The target is the bacterial protein rubrerythrin.

Target sequence: MSEKVDVQAALRDAIQTEKDAMDYYLYASEKMNDDKARDAFALLAREERQHAKMFYKVYKGGDLPPFDEYMQLPPKTDSSWWTALQEALLGDFDERKALELALDQEEALEKELREMAAKIDDAEICAIYEANANSTHHHAEVIEDEYKAMLGMSS

Starting binder sequence: SVAEFQYIVNLLMFFVELMKMAKEKGNEDEKAEFEKIRAALRKALKAGDIKEMRKAEKRMIELYKKLQ

Every structure and outcome here comes from computed predictions of the interface, and none from measurement.

## Trial 1: M13Q

The starting binder is the first incumbent, the design against which an edit is judged. Its M13, on helix 1, rests against target Y27. When M13Q is introduced, predicted binding to the target declines sharply.

The model no longer places the binder with confidence, so there are no new contacts to read. Glutamine is about as long as methionine but ends in a polar amide, which suggests that the aromatic ring of Y27 prefers a nonpolar neighbor. M13 stays.

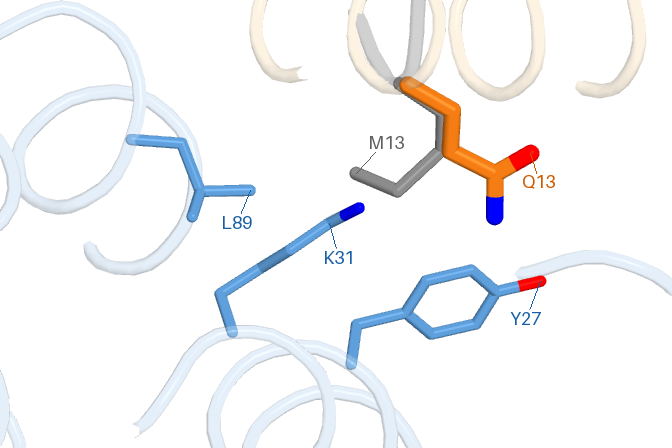
M13Q, laid onto the incumbent's pose near target Y27, K31 and L89, with the old side chain in gray, the new one in orange and target residues in blue. In every panel, a dashed line is a polar contact in that particular model; a bond that most other predictions lack is treated as absent in the text.

## Trial 2: Q6Y

Binder Q6, two turns earlier on helix 1, lies against P74 in a target loop. Carrying Q6Y, the design is predicted to be a much weaker binder than the incumbent.

No reliable arrangement of the two chains emerges. Aromatic rings often stack well on proline, but a large, rigid tyrosine may be hard to fit at this spot. The edit is dropped.

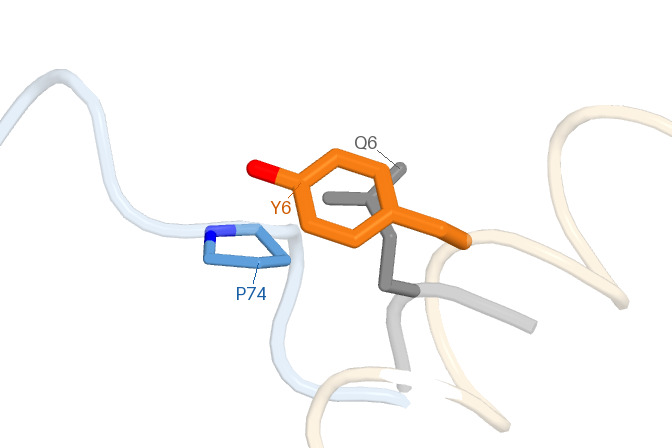
Q6Y on the binder, beside target P74.

## Trial 3: Q6E

Q6E takes the same glutamine next to target P74 and exchanges its amide for a negatively charged carboxylate. The predicted binding verdict is an improvement.

E6 lies against P74 just as glutamine does. Elsewhere, binder L45 gains a contact with target Q86, binder I8 loses one with target W82, and binder E35 no longer sits near the like charge of target D92. The local contact does not explain the gain, though these small shifts may contribute. Q6E is carried forward.

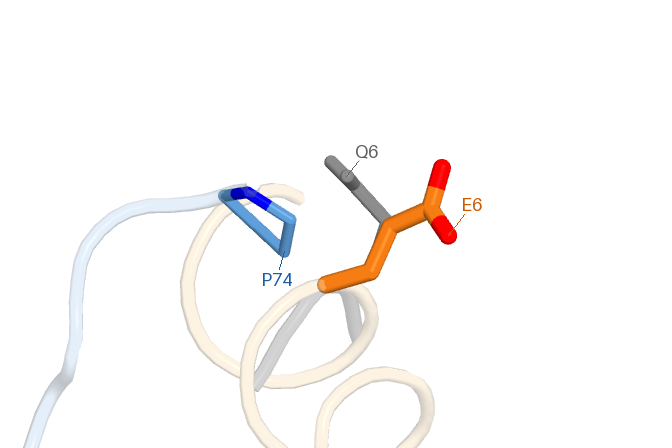
Q6E on the binder, beside target P74.

## Trial 4: R38H

On helix 2, binder R38 hydrogen-bonds to the backbone of target L90 and G91 and forms a salt bridge with target D92. When R38H is introduced into the incumbent, modelled binding falls steeply.

Histidine touches L90 and keeps a bond to its backbone, but the links to G91 and D92 are gone. Being shorter and mostly uncharged, it probably cannot match arginine's reach and supply of hydrogen-bond donors. R38 stays.

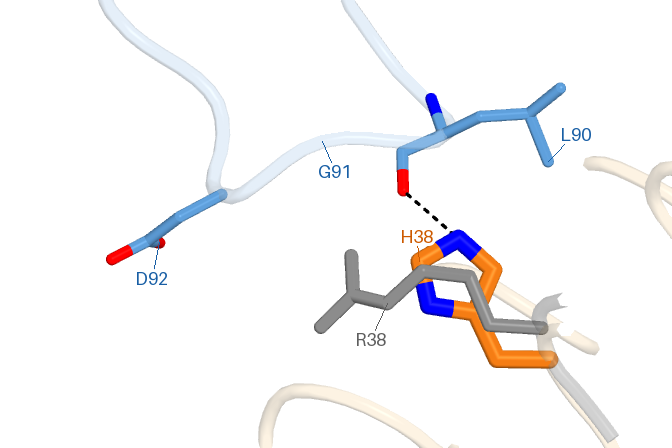
R38H, shown with target L90, G91 and D92.

## Trial 5: L45S

Binder L45, further along helix 2, sits against Q86 and L90 on a target helix. With L45S, the design is expected to bind far more weakly than the incumbent.

The binder's position on the target becomes uncertain. A small, polar serine probably leaves bare the surface that leucine covers, giving up the benefit of burying it away from water. The edit is discarded.

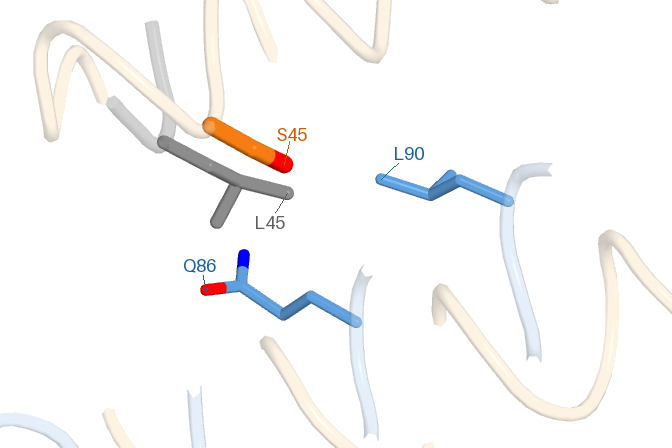
L45S, shown with target Q86 and L90.

## Trial 6: F15L

Binder F15 meets the same target L90 from helix 1. F15L keeps the position hydrophobic while replacing the ring with a smaller, branched group. The computed verdict on binding is much worse.

The prediction settles on no trustworthy complex. Hydrophobic character alone seems insufficient here, and the size or flat face of phenylalanine may be needed to enclose L90. F15 is retained.

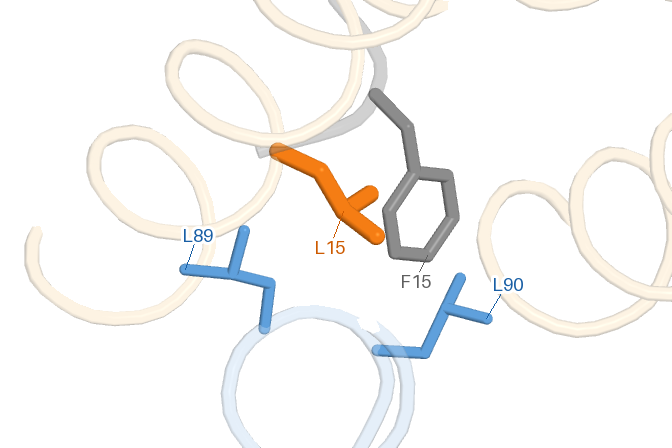
F15L, next to target L89 and L90.

## Trial 7: M19T

Binder M19, on helix 1, only grazes target L89, G91 and D92. When M19T enters the incumbent, predicted binding drops by a wide margin.

Threonine just brushes G91, and contacts shift at the far end of the helix. Binder F5 leaves target K76 and D78 for Y27, P75 and W82, while binder E6 loses target P74. A short side chain that branches at its first carbon lacks methionine's reach and suits a helix less well, and either could alter how the binder sits. The edit is dropped.

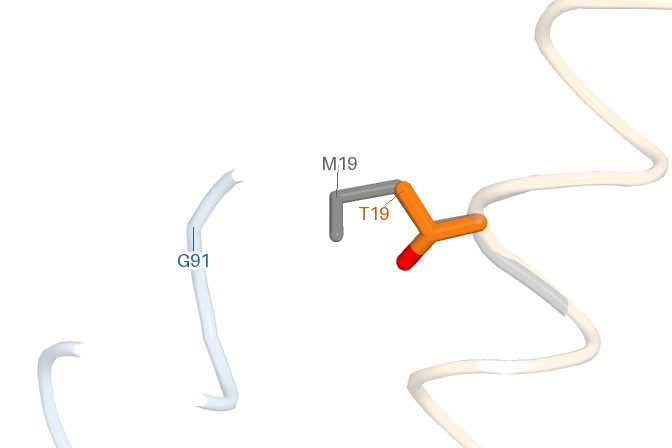
M19T near target G91, with the old binder laid onto the new pose.

## Trial 8: L12I

In the middle of helix 1, binder L12 nestles among target W82, Q86, L89 and L90. Carrying L12I, the design is predicted to be a far weaker binder than the incumbent.

The model offers no dependable placement for this variant. Isoleucine has the same atoms as leucine but branches closer to the backbone, so the likely problem is a mismatch of shape in a closely fitted site. L12 stays.

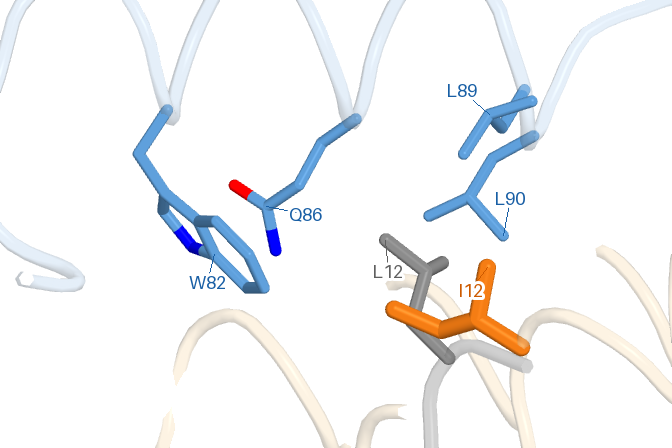
L12I among target W82, Q86, L89 and L90.

## Trial 9: F5D

Near the start of helix 1, binder F5 lies along the target loop residues K76, T77 and D78. F5D trades its ring for a short acidic side chain. The predicted binding verdict is a large improvement.

D5 fits against target P74, P75, K76 and T77, and hydrogen-bonds to both the backbone and the side chain of T77. These bonds probably explain the gain, since the loop offers polar groups that a phenyl ring cannot satisfy. F5D joins Q6E in the incumbent.

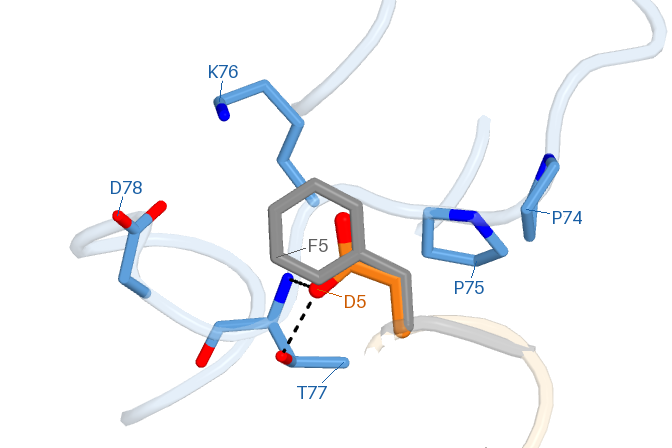
F5D against the target loop from P74 to D78.

## Trial 10: D5E

D5E adds one methylene group to the binder aspartate that touches target P74 through T77 and hydrogen-bonds to T77. When it is introduced, computed binding declines.

E5 still touches K76 and T77, but it loses the hydrogen bonds and both proline contacts, and its charge comes close to that of target D78. Because both residues are acidic, the advantage of aspartate seems to lie in where it holds the carboxylate. D5 is kept.

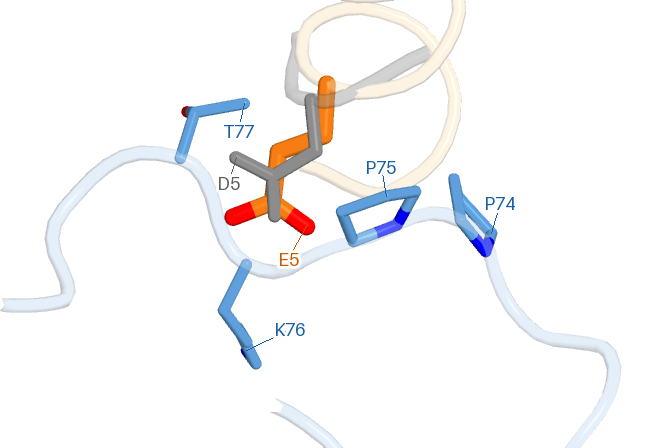
D5E, shown with target P74, P75, K76 and T77.

## Trial 11: R42A

In the incumbent, R42 on helix 2 forms a salt bridge with target E87 and leans on target L90. Carrying R42A, the design is expected to bind about as well as before.

Alanine loses the salt bridge and scarcely reaches L90. Surface charge pairs often yield little because water solvates the separate charges well, and that may be the case here. With no clear gain, R42 remains.

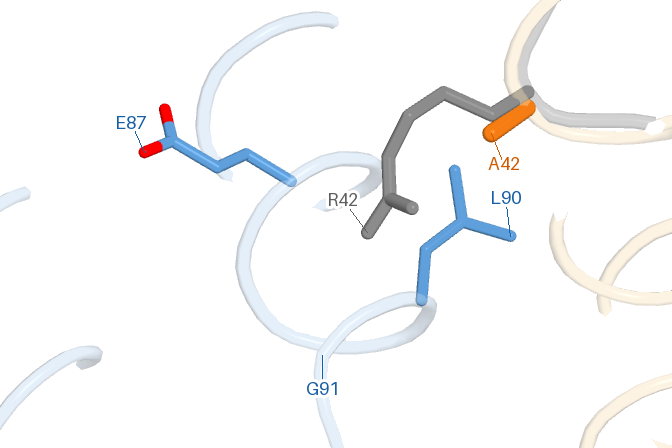
R42A, near target E87, L90 and G91.

## Trial 12: L45S

L45S returns, now in a binder that carries F5D and whose L45 still contacts target Q86 and L90. The modelled verdict is weaker binding.

This time the complex can be read: serine makes only glancing contact with Q86 and L90, and binder R42 loses its salt bridge with target E87. Lost nonpolar packing is again the likely cause. The penalty is smaller than in trial 5, perhaps because D5 helps hold the binder in place. L45 stays.

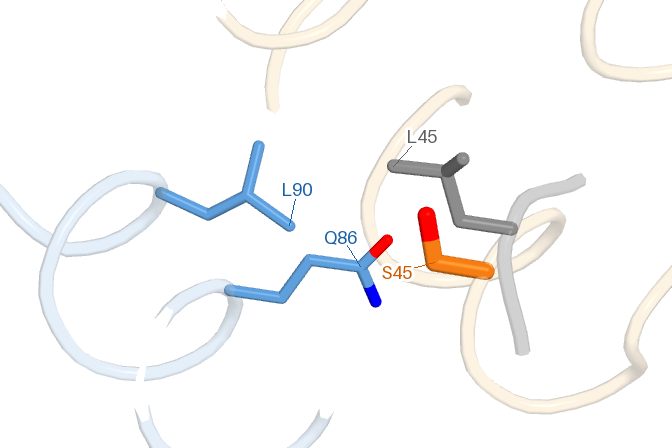
L45S beside target Q86 and L90.

## Trial 13: R54K

Binder R54 is on helix 3 and has no consistent contact with the target. When R54K is introduced, predicted binding holds roughly steady.

Lysine finds no lasting partner on the target either. An exchange that preserves charge away from the interface presumably changes little that the target encounters. The incumbent keeps R54.

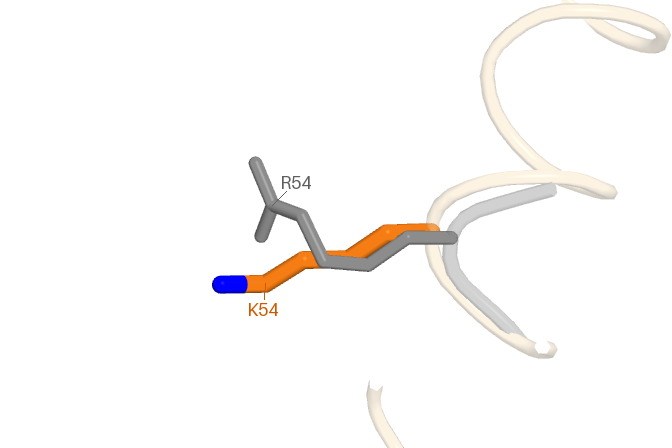
R54K, with no target residue near enough to be drawn.

## Trial 14: K23H

Late in helix 1, binder K23 makes a salt bridge with target D92. With K23H, the design is predicted to be little different from the incumbent as a binder.

Histidine makes no persistent contact with the target. As in trial 11, a charge pair disappears at no evident cost, which suggests that it contributes little. The edit is not carried forward.

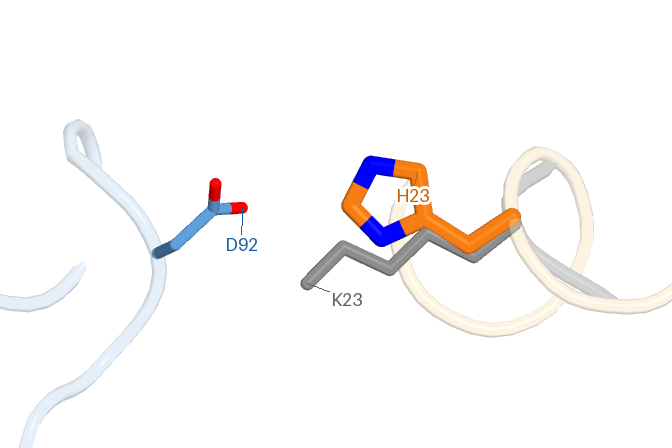
K23H, shown with target D92.

## Trial 15: E6L

E6L replaces the binder glutamate next to target P74 with an uncharged, nonpolar residue. The computed binding verdict is essentially unchanged.

Leucine keeps the contact with P74. At least with D5 present, position 6 appears not to need a negative charge, so the gain in trial 3 is no general rule in favor of acids here. E6 remains in the incumbent.

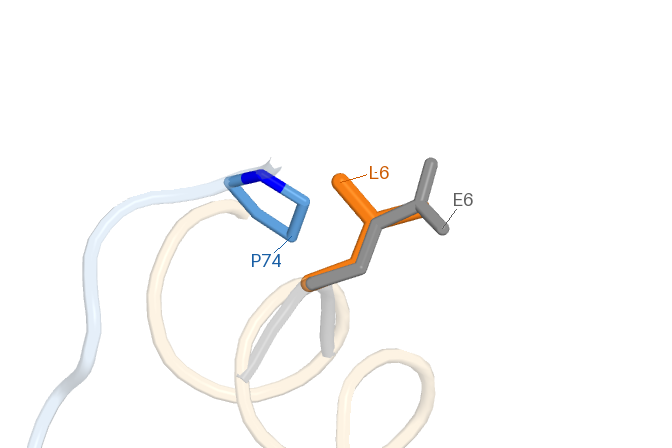
E6L on the binder, beside target P74.

## Trial 16: L45A

L45A trims the binder leucine that covers target Q86 and L90 to a methyl group. When it is introduced into the incumbent, predicted binding weakens.

Like serine, alanine hardly reaches either residue, and the salt bridge between binder R42 and target E87 is lost again. Trial 11 suggests that this bridge is dispensable. Since polar and nonpolar small residues both fall short, the missing bulk of leucine is the more likely cause. L45 is retained.

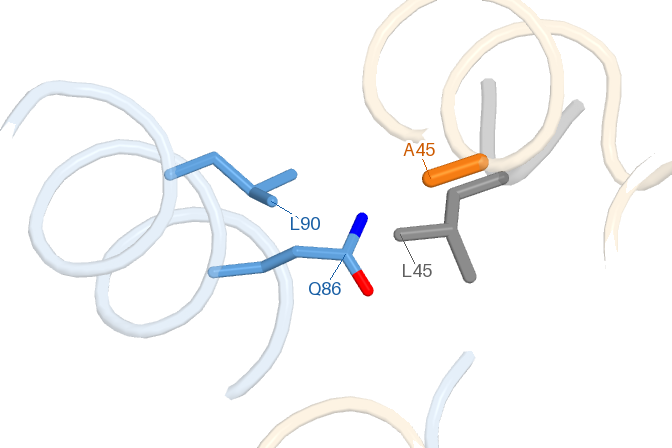
L45A, shown with target Q86 and L90.

## Trial 17: M19K

In the current incumbent, M19 on helix 1 rests against target D92. Carrying M19K, the design is predicted to be a stronger binder.

K19 hydrogen-bonds to the backbone of target L89 and G91, where a target helix gives way to a loop, while binder K23 loses its salt bridge with D92. Lysine, unlike threonine, preserves a long, flexible side chain, and its charged tip probably suits the backbone carbonyls exposed at the end of the helix. M19K is kept.

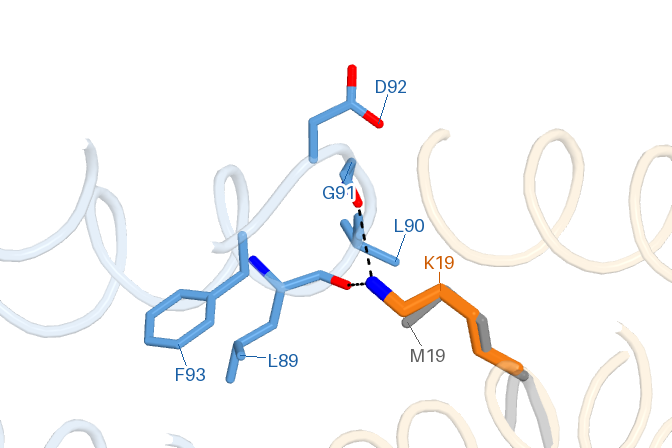
M19K, shown with target L89, L90, G91, D92 and F93.

## What the predictions favor

The best design overall carries F5D, Q6E and M19K. Its interface is modelled with confidence, and it is predicted to bind far better than the starting binder.

Final binder sequence: SVAEDEYIVNLLMFFVELKKMAKEKGNEDEKAEFEKIRAALRKALKAGDIKEMRKAEKRMIELYKKLQ

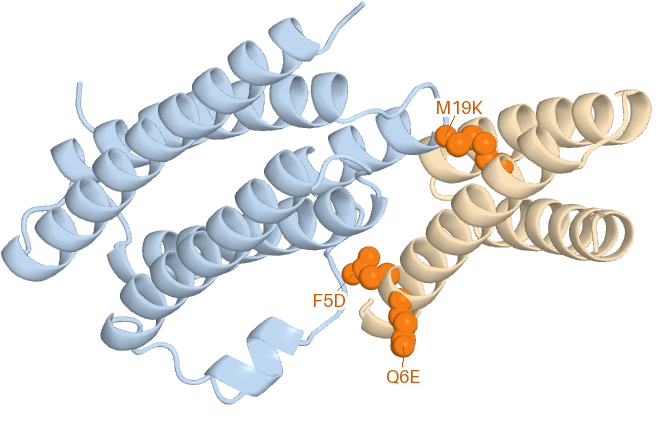
The whole final complex, with the target in pale blue, the binder in pale orange and the side chains changed by F5D, Q6E and M19K as orange spheres.

The predictions favor a closely fitted hydrophobic center. Binder L12 sits among target W82, Q86, L89 and L90, binder F15 and L45 close around L90, and binder M13 covers target Y27. Binder V2, I8, V9, V16 and L41 also make contact, though no trial tests them.

Around this center, the predictions favor polar side chains of the length needed to bond with the target's backbone: a short aspartate at binder position 5 for target T77, a long lysine at 19 for target L89 and G91, and an arginine at 38 for target L90. Binder position 6 accepts glutamate or leucine, and positions 23, 42 and 54 tolerate the single edits tried, even where a salt bridge is lost.

The binder changes predicted to be costly are a tyrosine at 6, altered branching at 12, a polar amide at 13, smaller side chains at 15 and 45, shorter ones at 19 and 38, and a longer acid or a return to phenylalanine at 5. At the positions that carry this interface, length and shape appear to matter even between chemically similar residues.